The starting design is a nanobody of 124 residues, and modelling finds no reliable position for it on its target, a STAS domain-containing protein from Novosphingobium. Every structure and every effect on binding described here is computed, and none is measured.

The target's sequence is: MTIPIGTIANLSTAPDIREAILDELKIHSSIEIDCSSVVEADLTFLQILAAARKFAQRESKSISIVPAADPAVAGLIERAGLAGPISAICENLCATGATEQ

The starting nanobody's sequence is: QVQLVESGGGSVQAGGSLRLSCAASGSIFSKYIMAWFRQAPGKGREGVAVIVGSTYYGDAVKGRFTISQDNAKNTLYLQMNSLKPEDTAMYYCAADGQAMSGRKILKGNVGDYWGQGTQVTVSS

Computed backbone of the complex, before any changes:
Amino acid sequence: MTIPIGTIANLSTAPDIREAILDELKIHSSIEIDCSSVVEADLTFLQILAAARKFAQRESKSISIVPAADPAVAGLIERAGLAGPISAICENLCATGATEQ
Amino acid sequence: QVQLVESGGGSVQAGGSLRLSCAASGSIFSKYIMAWFRQAPGKGREGVAVIVGSTYYGDAVKGRFTISQDNAKNTLYLQMNSLKPEDTAMYYCAADGQAMSGRKILKGNVGDYWGQGTQVTVSS
Repeated sequence: MTIPIGTIANLSTAPDIREAILDELKIHSSIEIDCSSVVEADLTFLQILAAARKFAQRESKSISIVPAADPAVAGLIERAGLAGPISAICENLCATGATEQ
Repeated sequence: QVQLVESGGGSVQAGGSLRLSCAASGSIFSKYIMAWFRQAPGKGREGVAVIVGSTYYGDAVKGRFTISQDNAKNTLYLQMNSLKPEDTAMYYCAADGQAMSGRKILKGNVGDYWGQGTQVTVSS
């Protein structure tokens, strides 16, 4: 199942984004989060993605992410990245149980 | 710009069925949350059905209506079975470019783009 994030992924949209992701994770064992159209994002969005990954791993579910095309959004993710490159963070969020034990 | 055009409305007796269609311009279905709303005369607009990955339905139509989409045809459908006089309303197709829970969308007033509507009339 694919969830389009839209263009704005920040504090003002965060509650709606979080609820949409969690509702779909309750129904499906695998979801795709489409960030490709996002042109504004902040740390709140990254925290939502991290929380969704933790929830999915606990429930033995998976998340895949379509990366943002916008370089500013990609740069924000990298500057807020905690352990690796932006692609590794996205891959880790998509991997079910493969990156965390 | 997104343009949405509904069709398939009409008059039917209670217990009957109708299938609504919403033709969308461009390649919008993979990028937008698609929904059906309705508005009866003198009442507020009510969410009917939504696709956000999964399908979501208002309590009044659950089990009787089915939302679906055909991405190859850029068309959203609403199959309406076991129709009741209470289902009489103008039915609208809507698209929203921001992720939101299907439950919240059903509460109304959430859509970047709206069609002109198609009338459904159910006689007893």

Residues are numbered sequentially along each chain, without an antibody numbering scheme. All edits are in the binder. Each mutant is made from, and compared with, the best design so far, called the reference.

Would p.Met100Asn be considered an affinity-maturing change? No, predicted affinity stays about flat. The edit replaces a flexible, hydrophobic side chain in CDR3 with a shorter, polar one. Neither version docks convincingly, so there are no dependable contacts to compare, and the starting design remains the reference.

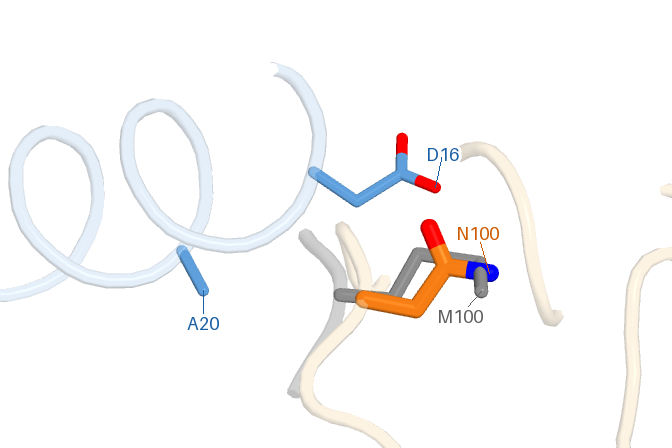
The edit p.Met100Asn is shown near target Asp16 and Ala20, with the old side chain gray, the new one orange and the target's residues blue. Throughout, dashed lines are the polar contacts of just the one model drawn; the description keeps to bonds found in a majority of the models.

True or false: would p.Ile28Pro + p.Phe29Ile cost the binder some of its binding to the target? False; it is predicted to gain binding. The nanobody now settles into a defined pose, although neither new CDR1 residue keeps a contact with the target. Proline restricts the backbone and isoleucine is smaller than phenylalanine, so the pair may help by reshaping the loop. This mutant becomes the reference.

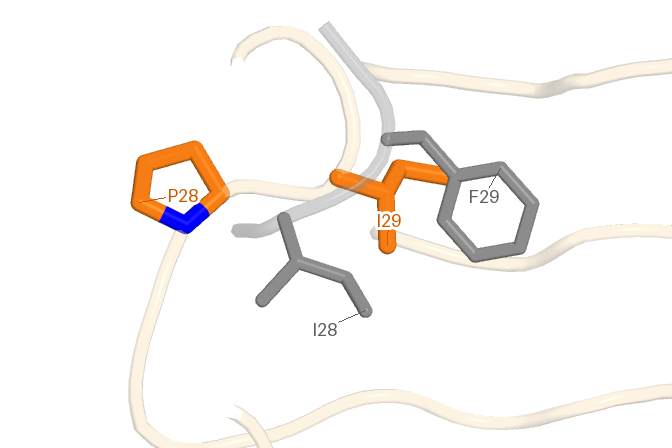
The edits p.Ile28Pro + p.Phe29Ile are shown, with no target residue close enough to draw.

What impact does p.Tyr32Glu + p.Tyr56Pro have on binding strength? Predicted strength falls sharply. In the reference, Tyr32 of CDR1 grazes target Pro4, and Tyr56 of CDR2 hydrogen bonds to Glu24 on a target helix. The mutant has no reliable pose. Proline cannot donate that bond, and glutamate brings negative charge toward an acidic target, so either edit could be responsible.

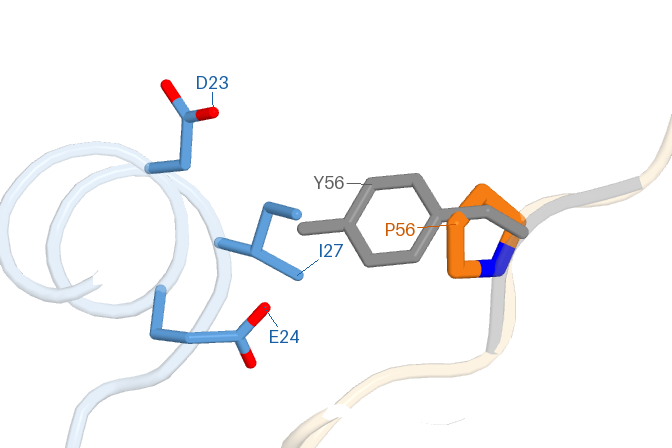
The edit p.Tyr56Pro is shown near target Asp23, Glu24 and Ile27, with the mutant laid onto the reference's pose.

Would p.Tyr56Asn + p.Ala99Pro mature the binder's affinity? No, it severely erodes predicted affinity. The docking again becomes uncertain. Ala99 in CDR3 normally makes a backbone-to-backbone hydrogen bond with target Ile5 and nestles against target Ile5 and Ile17. Proline lacks a backbone NH and may disrupt that pairing, while Asn56 may be too short to reach target Glu24.

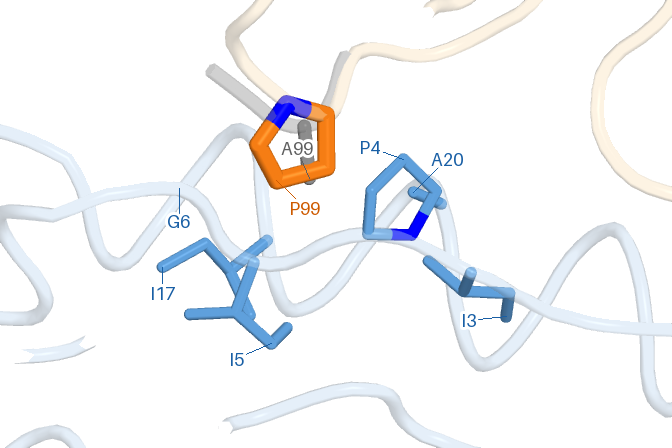
The edit p.Ala99Pro is shown among target Ile3, Pro4, Ile5, Gly6, Ile17 and Ala20.

True or false: would p.Asp96Lys weaken binding? False; the predicted gain is large. Neither residue at this CDR3 position holds a steady target contact, and binder Lys104 even loses a salt bridge with target Glu19, so direct contacts do not explain the result. The charge reversal plausibly suits a target helix bearing Asp16, Glu19, Asp23 and Glu24, or it may alter the loop's shape. Lys96 is carried into the new reference.

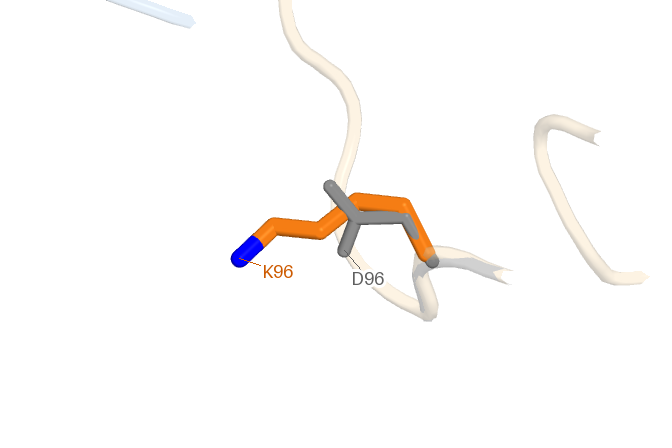
The edit p.Asp96Lys is shown, with no target residue within drawing range.

How does p.Gly53Ala + p.Ala99Pro affect binding strength? Modelled strength drops steeply. In CDR2, Ala53 turns light contact with target Met1, Thr2 and Glu24 into packing and adds a backbone hydrogen bond with Thr2. Binder Ser101 and Lys104 also gain bonds to target Asp23 and Glu19, respectively. However, Pro99 loses the backbone bond to target Ile5, and binder Gln98 loses its hold on target Gly6, Thr7 and Ile8. That loop appears to matter more than the added contacts.

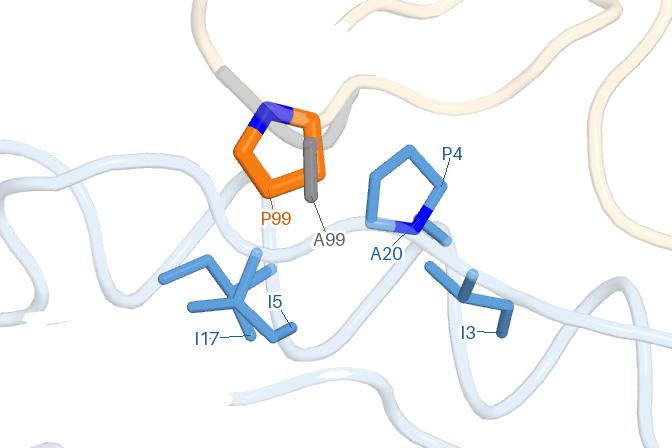
The edit p.Ala99Pro is shown beside target Ile3, Pro4, Ile5, Ile17 and Ala20.

Would p.Ala99Pro + p.Met100Pro count as affinity maturation? No, computed affinity is greatly reduced. The reference pairs Ala99 with the backbone of target Ile5 and rests Met100 against target Asp16, whereas the mutant finds no dependable placement. Consecutive prolines probably force this part of CDR3 into an unsuitable shape.

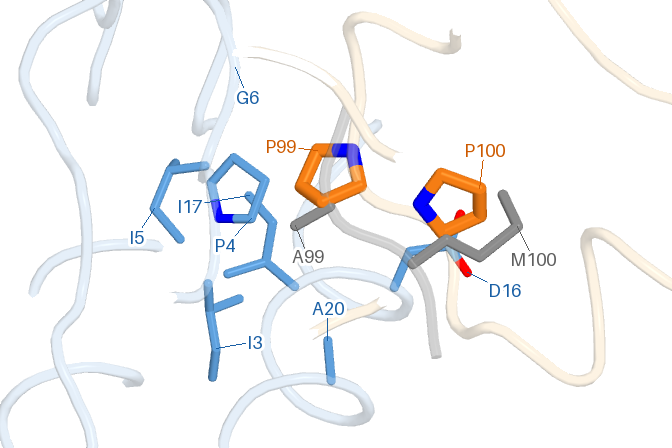
The edits p.Ala99Pro + p.Met100Pro are shown with target Ile3 through Gly6, Asp16, Ile17 and Ala20.

True or false: would p.Tyr32Trp + p.Ile33Val + p.Tyr56Ser + p.Lys104Leu cost the binder some binding? True, much of its predicted binding is lost. Trp32 only grazes target Pro4, as tyrosine did, and the smaller Val33 no longer packs against it. Ser56 gives up the hydrogen bond to target Glu24, and uncharged Leu104 cannot keep the salt bridge with target Asp16. Binder Ser101 gains a bond to target Asp23 and Gln98 trades packing on target Gly6 for Thr13, apparently too little to compensate.

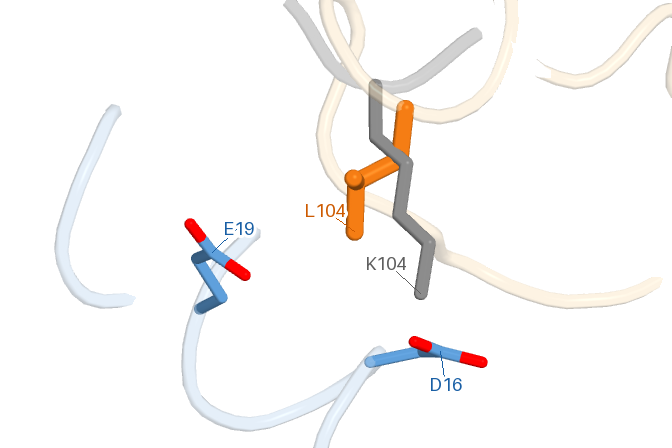
The edit p.Lys104Leu is shown next to target Asp16 and Glu19.

What does p.Gly53Asn + p.Gln98Leu + p.Arg103His + p.Lys104Asn do to binding strength? Expected strength decreases greatly. No trustworthy pose remains. In the reference, Gln98 hydrogen bonds to the backbone of target Ile5, Thr7 and Ile8, Arg103 forms salt bridges with target Glu19 and Asp23, and Lys104 pairs with target Asp16. Leucine's side chain cannot hydrogen bond, and histidine and asparagine supply little or no positive charge. Any of these losses, or the added bulk at position 53, could contribute.

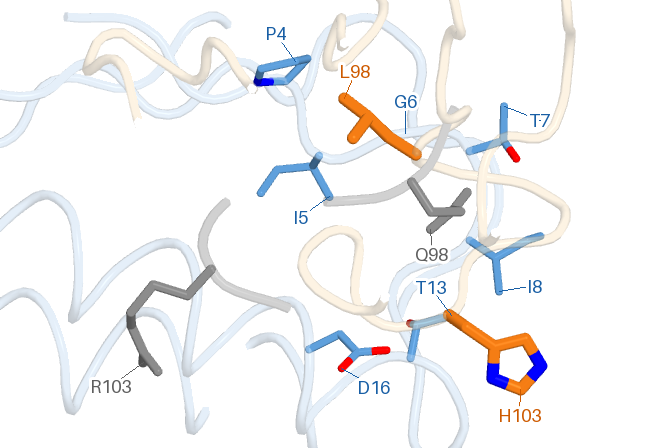
The edits p.Gln98Leu + p.Arg103His are shown near target Pro4 through Ile8, Thr13 and Asp16, with the mutant laid onto the reference's pose.

Would p.Ser30Asp + p.Tyr32His + p.Ile33Thr + p.Gln98Asp be an affinity-maturing change? No, it erodes predicted affinity. Asp30 and His32 make only glancing contacts, and Thr33 loses isoleucine's packing on target Pro4. Asp98 is shorter than glutamine and has no side-chain donor for backbone carbonyls, which likely explains why its hydrogen bonds to the target's Ile5 to Ile8 loop disappear. The binder's Ser101 bond to target Asp23 turns up again without rescuing the mutant.

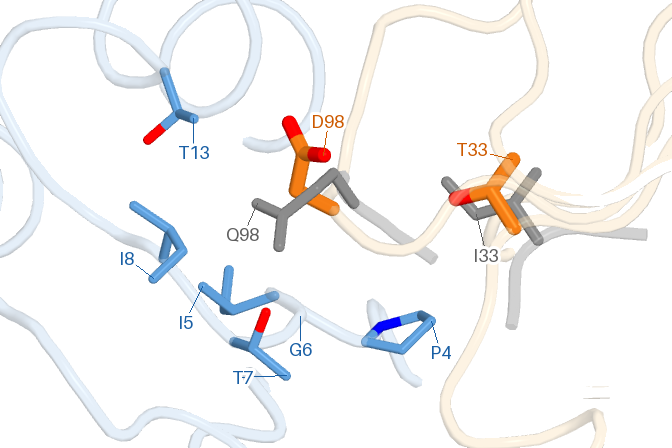
The edits p.Gln98Asp + p.Ile33Thr are shown alongside target Pro4 through Ile8 and Thr13.

True or false: would p.Gly53Tyr + p.Tyr56Arg reduce binding? False; predicted binding is retained at about the same level. Tyr53 spreads across target Met1, Thr2, Ile3, Glu24, His28, Ile31 and Glu32 and hydrogen bonds to the backbone of target Ser30. Meanwhile, Arg56 loses the bond to target Glu24, and binder Ser54 exchanges its hydrogen bond to target His28 for packing. Gains and losses may cancel, and the reference is unchanged.

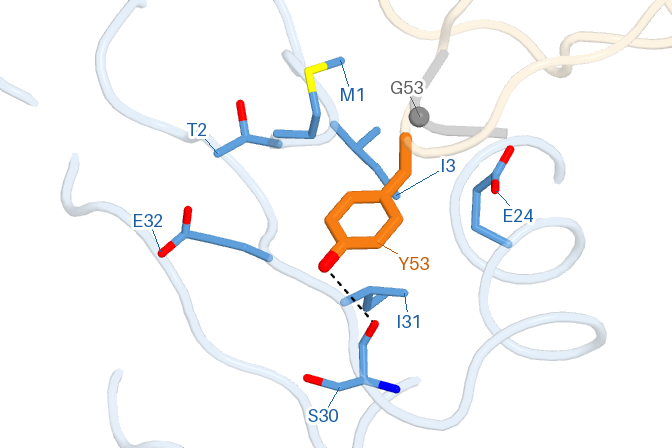
The edit p.Gly53Tyr is shown with target Met1, Thr2, Ile3, Glu24, Ser30, Ile31 and Glu32.

What is the impact of p.Tyr32Asn + p.Gly97Ser + p.Gly108Glu + p.Val110Ile on binding strength? Predicted strength increases. Asn32 brushes target Pro4 and Ser97 brushes target Ile5 through Thr7, just as their predecessors did, while Glu108 and Ile110 make no lasting target contact. Binder Ser101 gains its bond to target Asp23, but weaker mutants have that too, so the contacts leave the gain largely unexplained. Replacing two glycines may steady CDR3, though no edit can be credited alone. All four enter the reference.

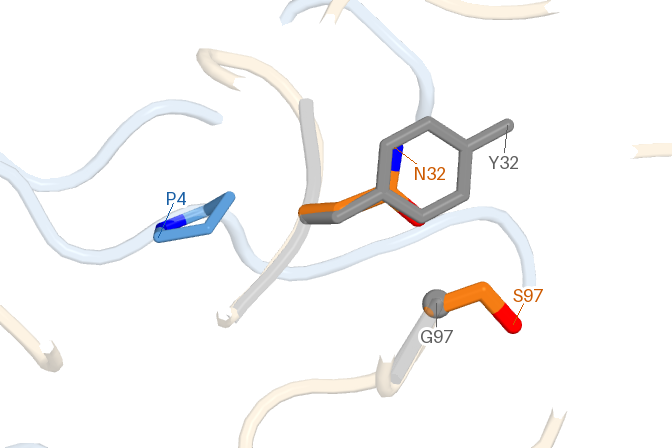
The edits p.Gly97Ser + p.Tyr32Asn are shown with target Pro4.

Would p.Gln98Tyr + p.Ala99Pro + p.Met100Gly + p.Lys104Arg mature affinity? No, modelled affinity falls a long way. Tyr98 lies against target Pro4 without glutamine's hydrogen bonds, Pro99 loses the backbone bond to target Ile5, and Gly100 gives up packing on target Asp16. Binder Lys31 also lets go of target Asp34 and Ser36, and binder Ile33 of target Pro4. Arg104 preserves the salt bridge to target Asp16 and binder Lys96 adds another, suggesting that charge pairing cannot make up for these losses.

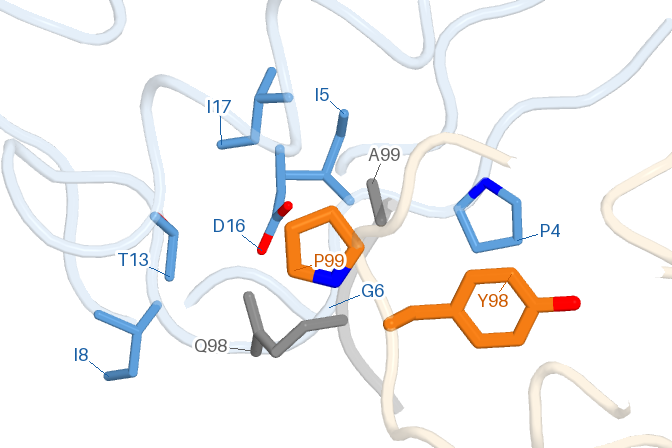
The edits p.Ala99Pro + p.Gln98Tyr are shown among target Pro4, Ile5, Gly6, Ile8, Thr13, Asp16 and Ile17.

True or false: would p.Val52Phe cost the binder some binding? True, predicted binding is reduced. Val52 in CDR2 only skims target Glu24, whereas phenylalanine presses against target Ile3, Pro4, Ala20 and Glu24. Yet binder Ile33 loses its packing on target Pro4, and binder Ser54 loses its backbone hydrogen bond to target Glu24. The ring seems to crowd its neighbours out of useful contacts.

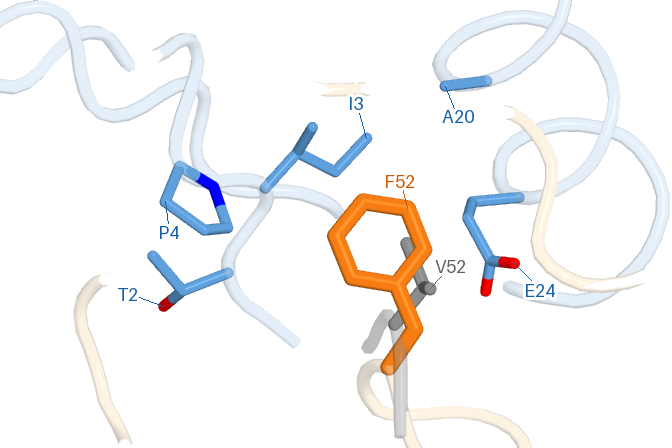
The edit p.Val52Phe is shown with target Thr2, Ile3, Pro4, Ala20 and Glu24.

How does binding strength respond to p.Gly53Arg + p.Gln98Asn? Computed strength decreases. Arg53 lies against target Met1, Glu24 and His28, and binder Val52 gains packing on target Glu24. Asn98 keeps glutamine's amide but is one carbon shorter, and it forms none of the hydrogen bonds to the target loop. Reach therefore seems important at position 98, although Arg53 may share the responsibility.

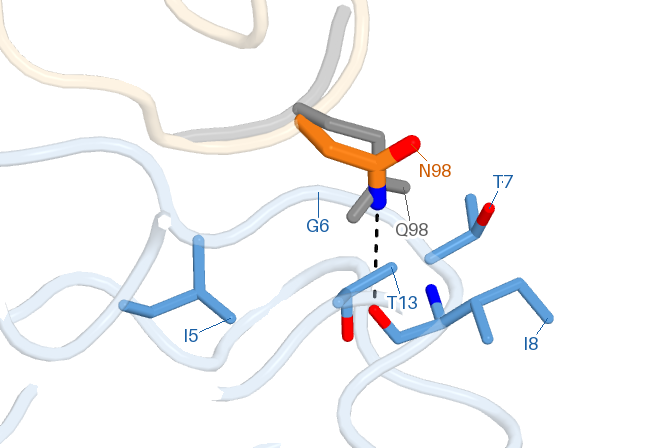
The edit p.Gln98Asn is shown beside target Ile5, Gly6, Thr7, Ile8 and Thr13.

Would p.Gly53Asn + p.Ser54His + p.Tyr56Phe + p.Ser101Asn be considered affinity-maturing? No, expected affinity is far lower. The mutant has no settled pose. In the reference, Ser54 hydrogen bonds to target Glu24 and His28, Tyr56 to target Glu24, and Ser101 to target Asp23. The edits remove all of these hydroxyl groups and add bulk at position 53, which plausibly breaks the polar fit along the helix.

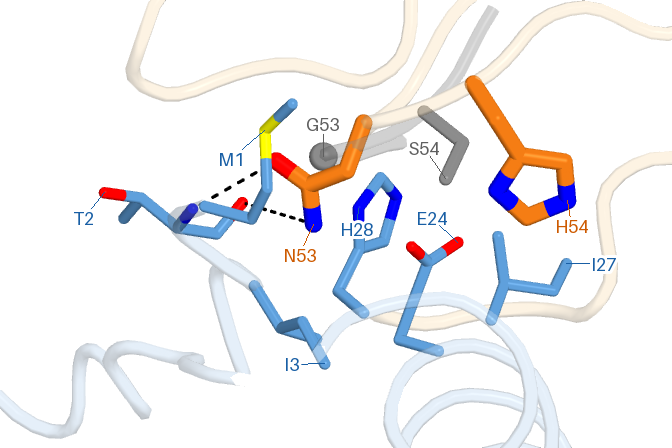
The edits p.Ser54His + p.Gly53Asn are shown near target Met1, Thr2, Ile3, Glu24, Ile27 and His28.

True or false: would p.Ser97Gln weaken binding? True, some predicted binding is lost. Glutamine makes the same faint contacts with target Ile5, Gly6 and Thr7 as serine, but binder Ile33 stops packing on target Pro4. The longer side chain may disturb how CDR3 and CDR1 sit together.

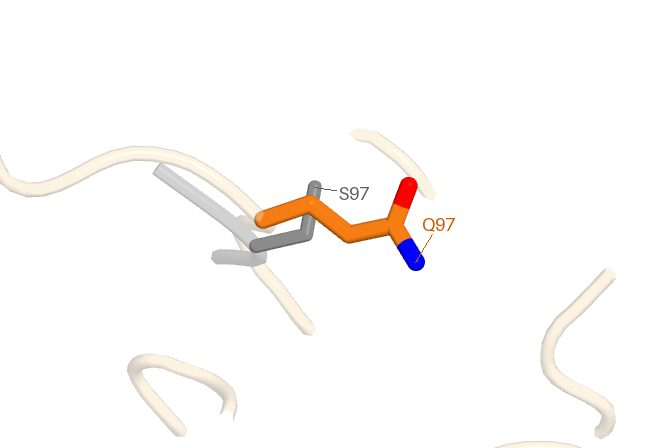
The edit p.Ser97Gln is shown, with no target residue near enough to appear.

The best design overall carries p.Ile28Pro + p.Phe29Ile + p.Tyr32Asn + p.Asp96Lys + p.Gly97Ser + p.Gly108Glu + p.Val110Ile. It is predicted to bind far better than the starting design, with a confidently modelled interface.

Its sequence is: QVQLVESGGGSVQAGGSLRLSCAASGSPISKNIMAWFRQAPGKGREGVAVIVGSTYYGDAVKGRFTISQDNAKNTLYLQMNSLKPEDTAMYYCAAKSQAMSGRKILKENIGDYWGQGTQVTVSS

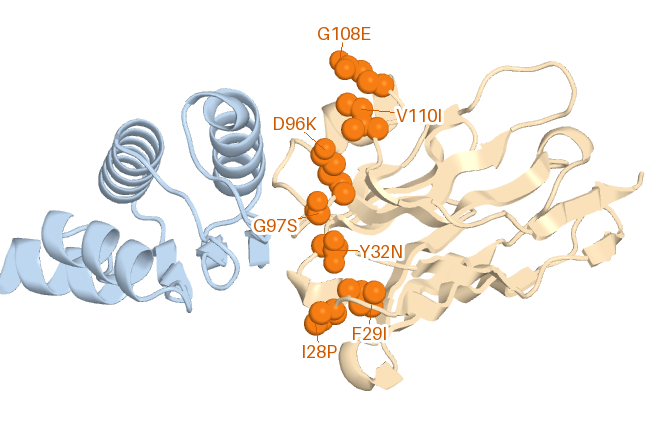
The whole final complex is shown with the target pale blue, the binder pale orange and the side chains that differ from the start as orange spheres.

The predictions favor a binder that grips the target's Ile5 to Ile8 loop through Gln98, with its long amide side chain, and Ala99, with its free backbone NH. Along the acidic helix, they favor positive Arg103 and Lys104 facing target Asp16, Glu19 and Asp23, Met100 packing on target Asp16, and hydroxyl-bearing Ser54, Tyr56 and Ser101 bonding to target Asp23, Glu24 and His28. In CDR1, hydrophobic Ile33 covers target Pro4, and Lys31 reaches target Asp34 and Ser36. Many of these preferences are inferred from contacts and combined edits.

Single edits support lysine over aspartate at binder position 96, valine over phenylalanine at 52, and serine over glutamine at 97. The predictions also argue against proline at 99, replacing Gln98, or removing the positive charges of CDR3. The favored edits all lie at positions with little or no direct target contact, which suggests tuning loop shape and charge around the existing hydrogen bonds and avoiding extra packing that displaces them.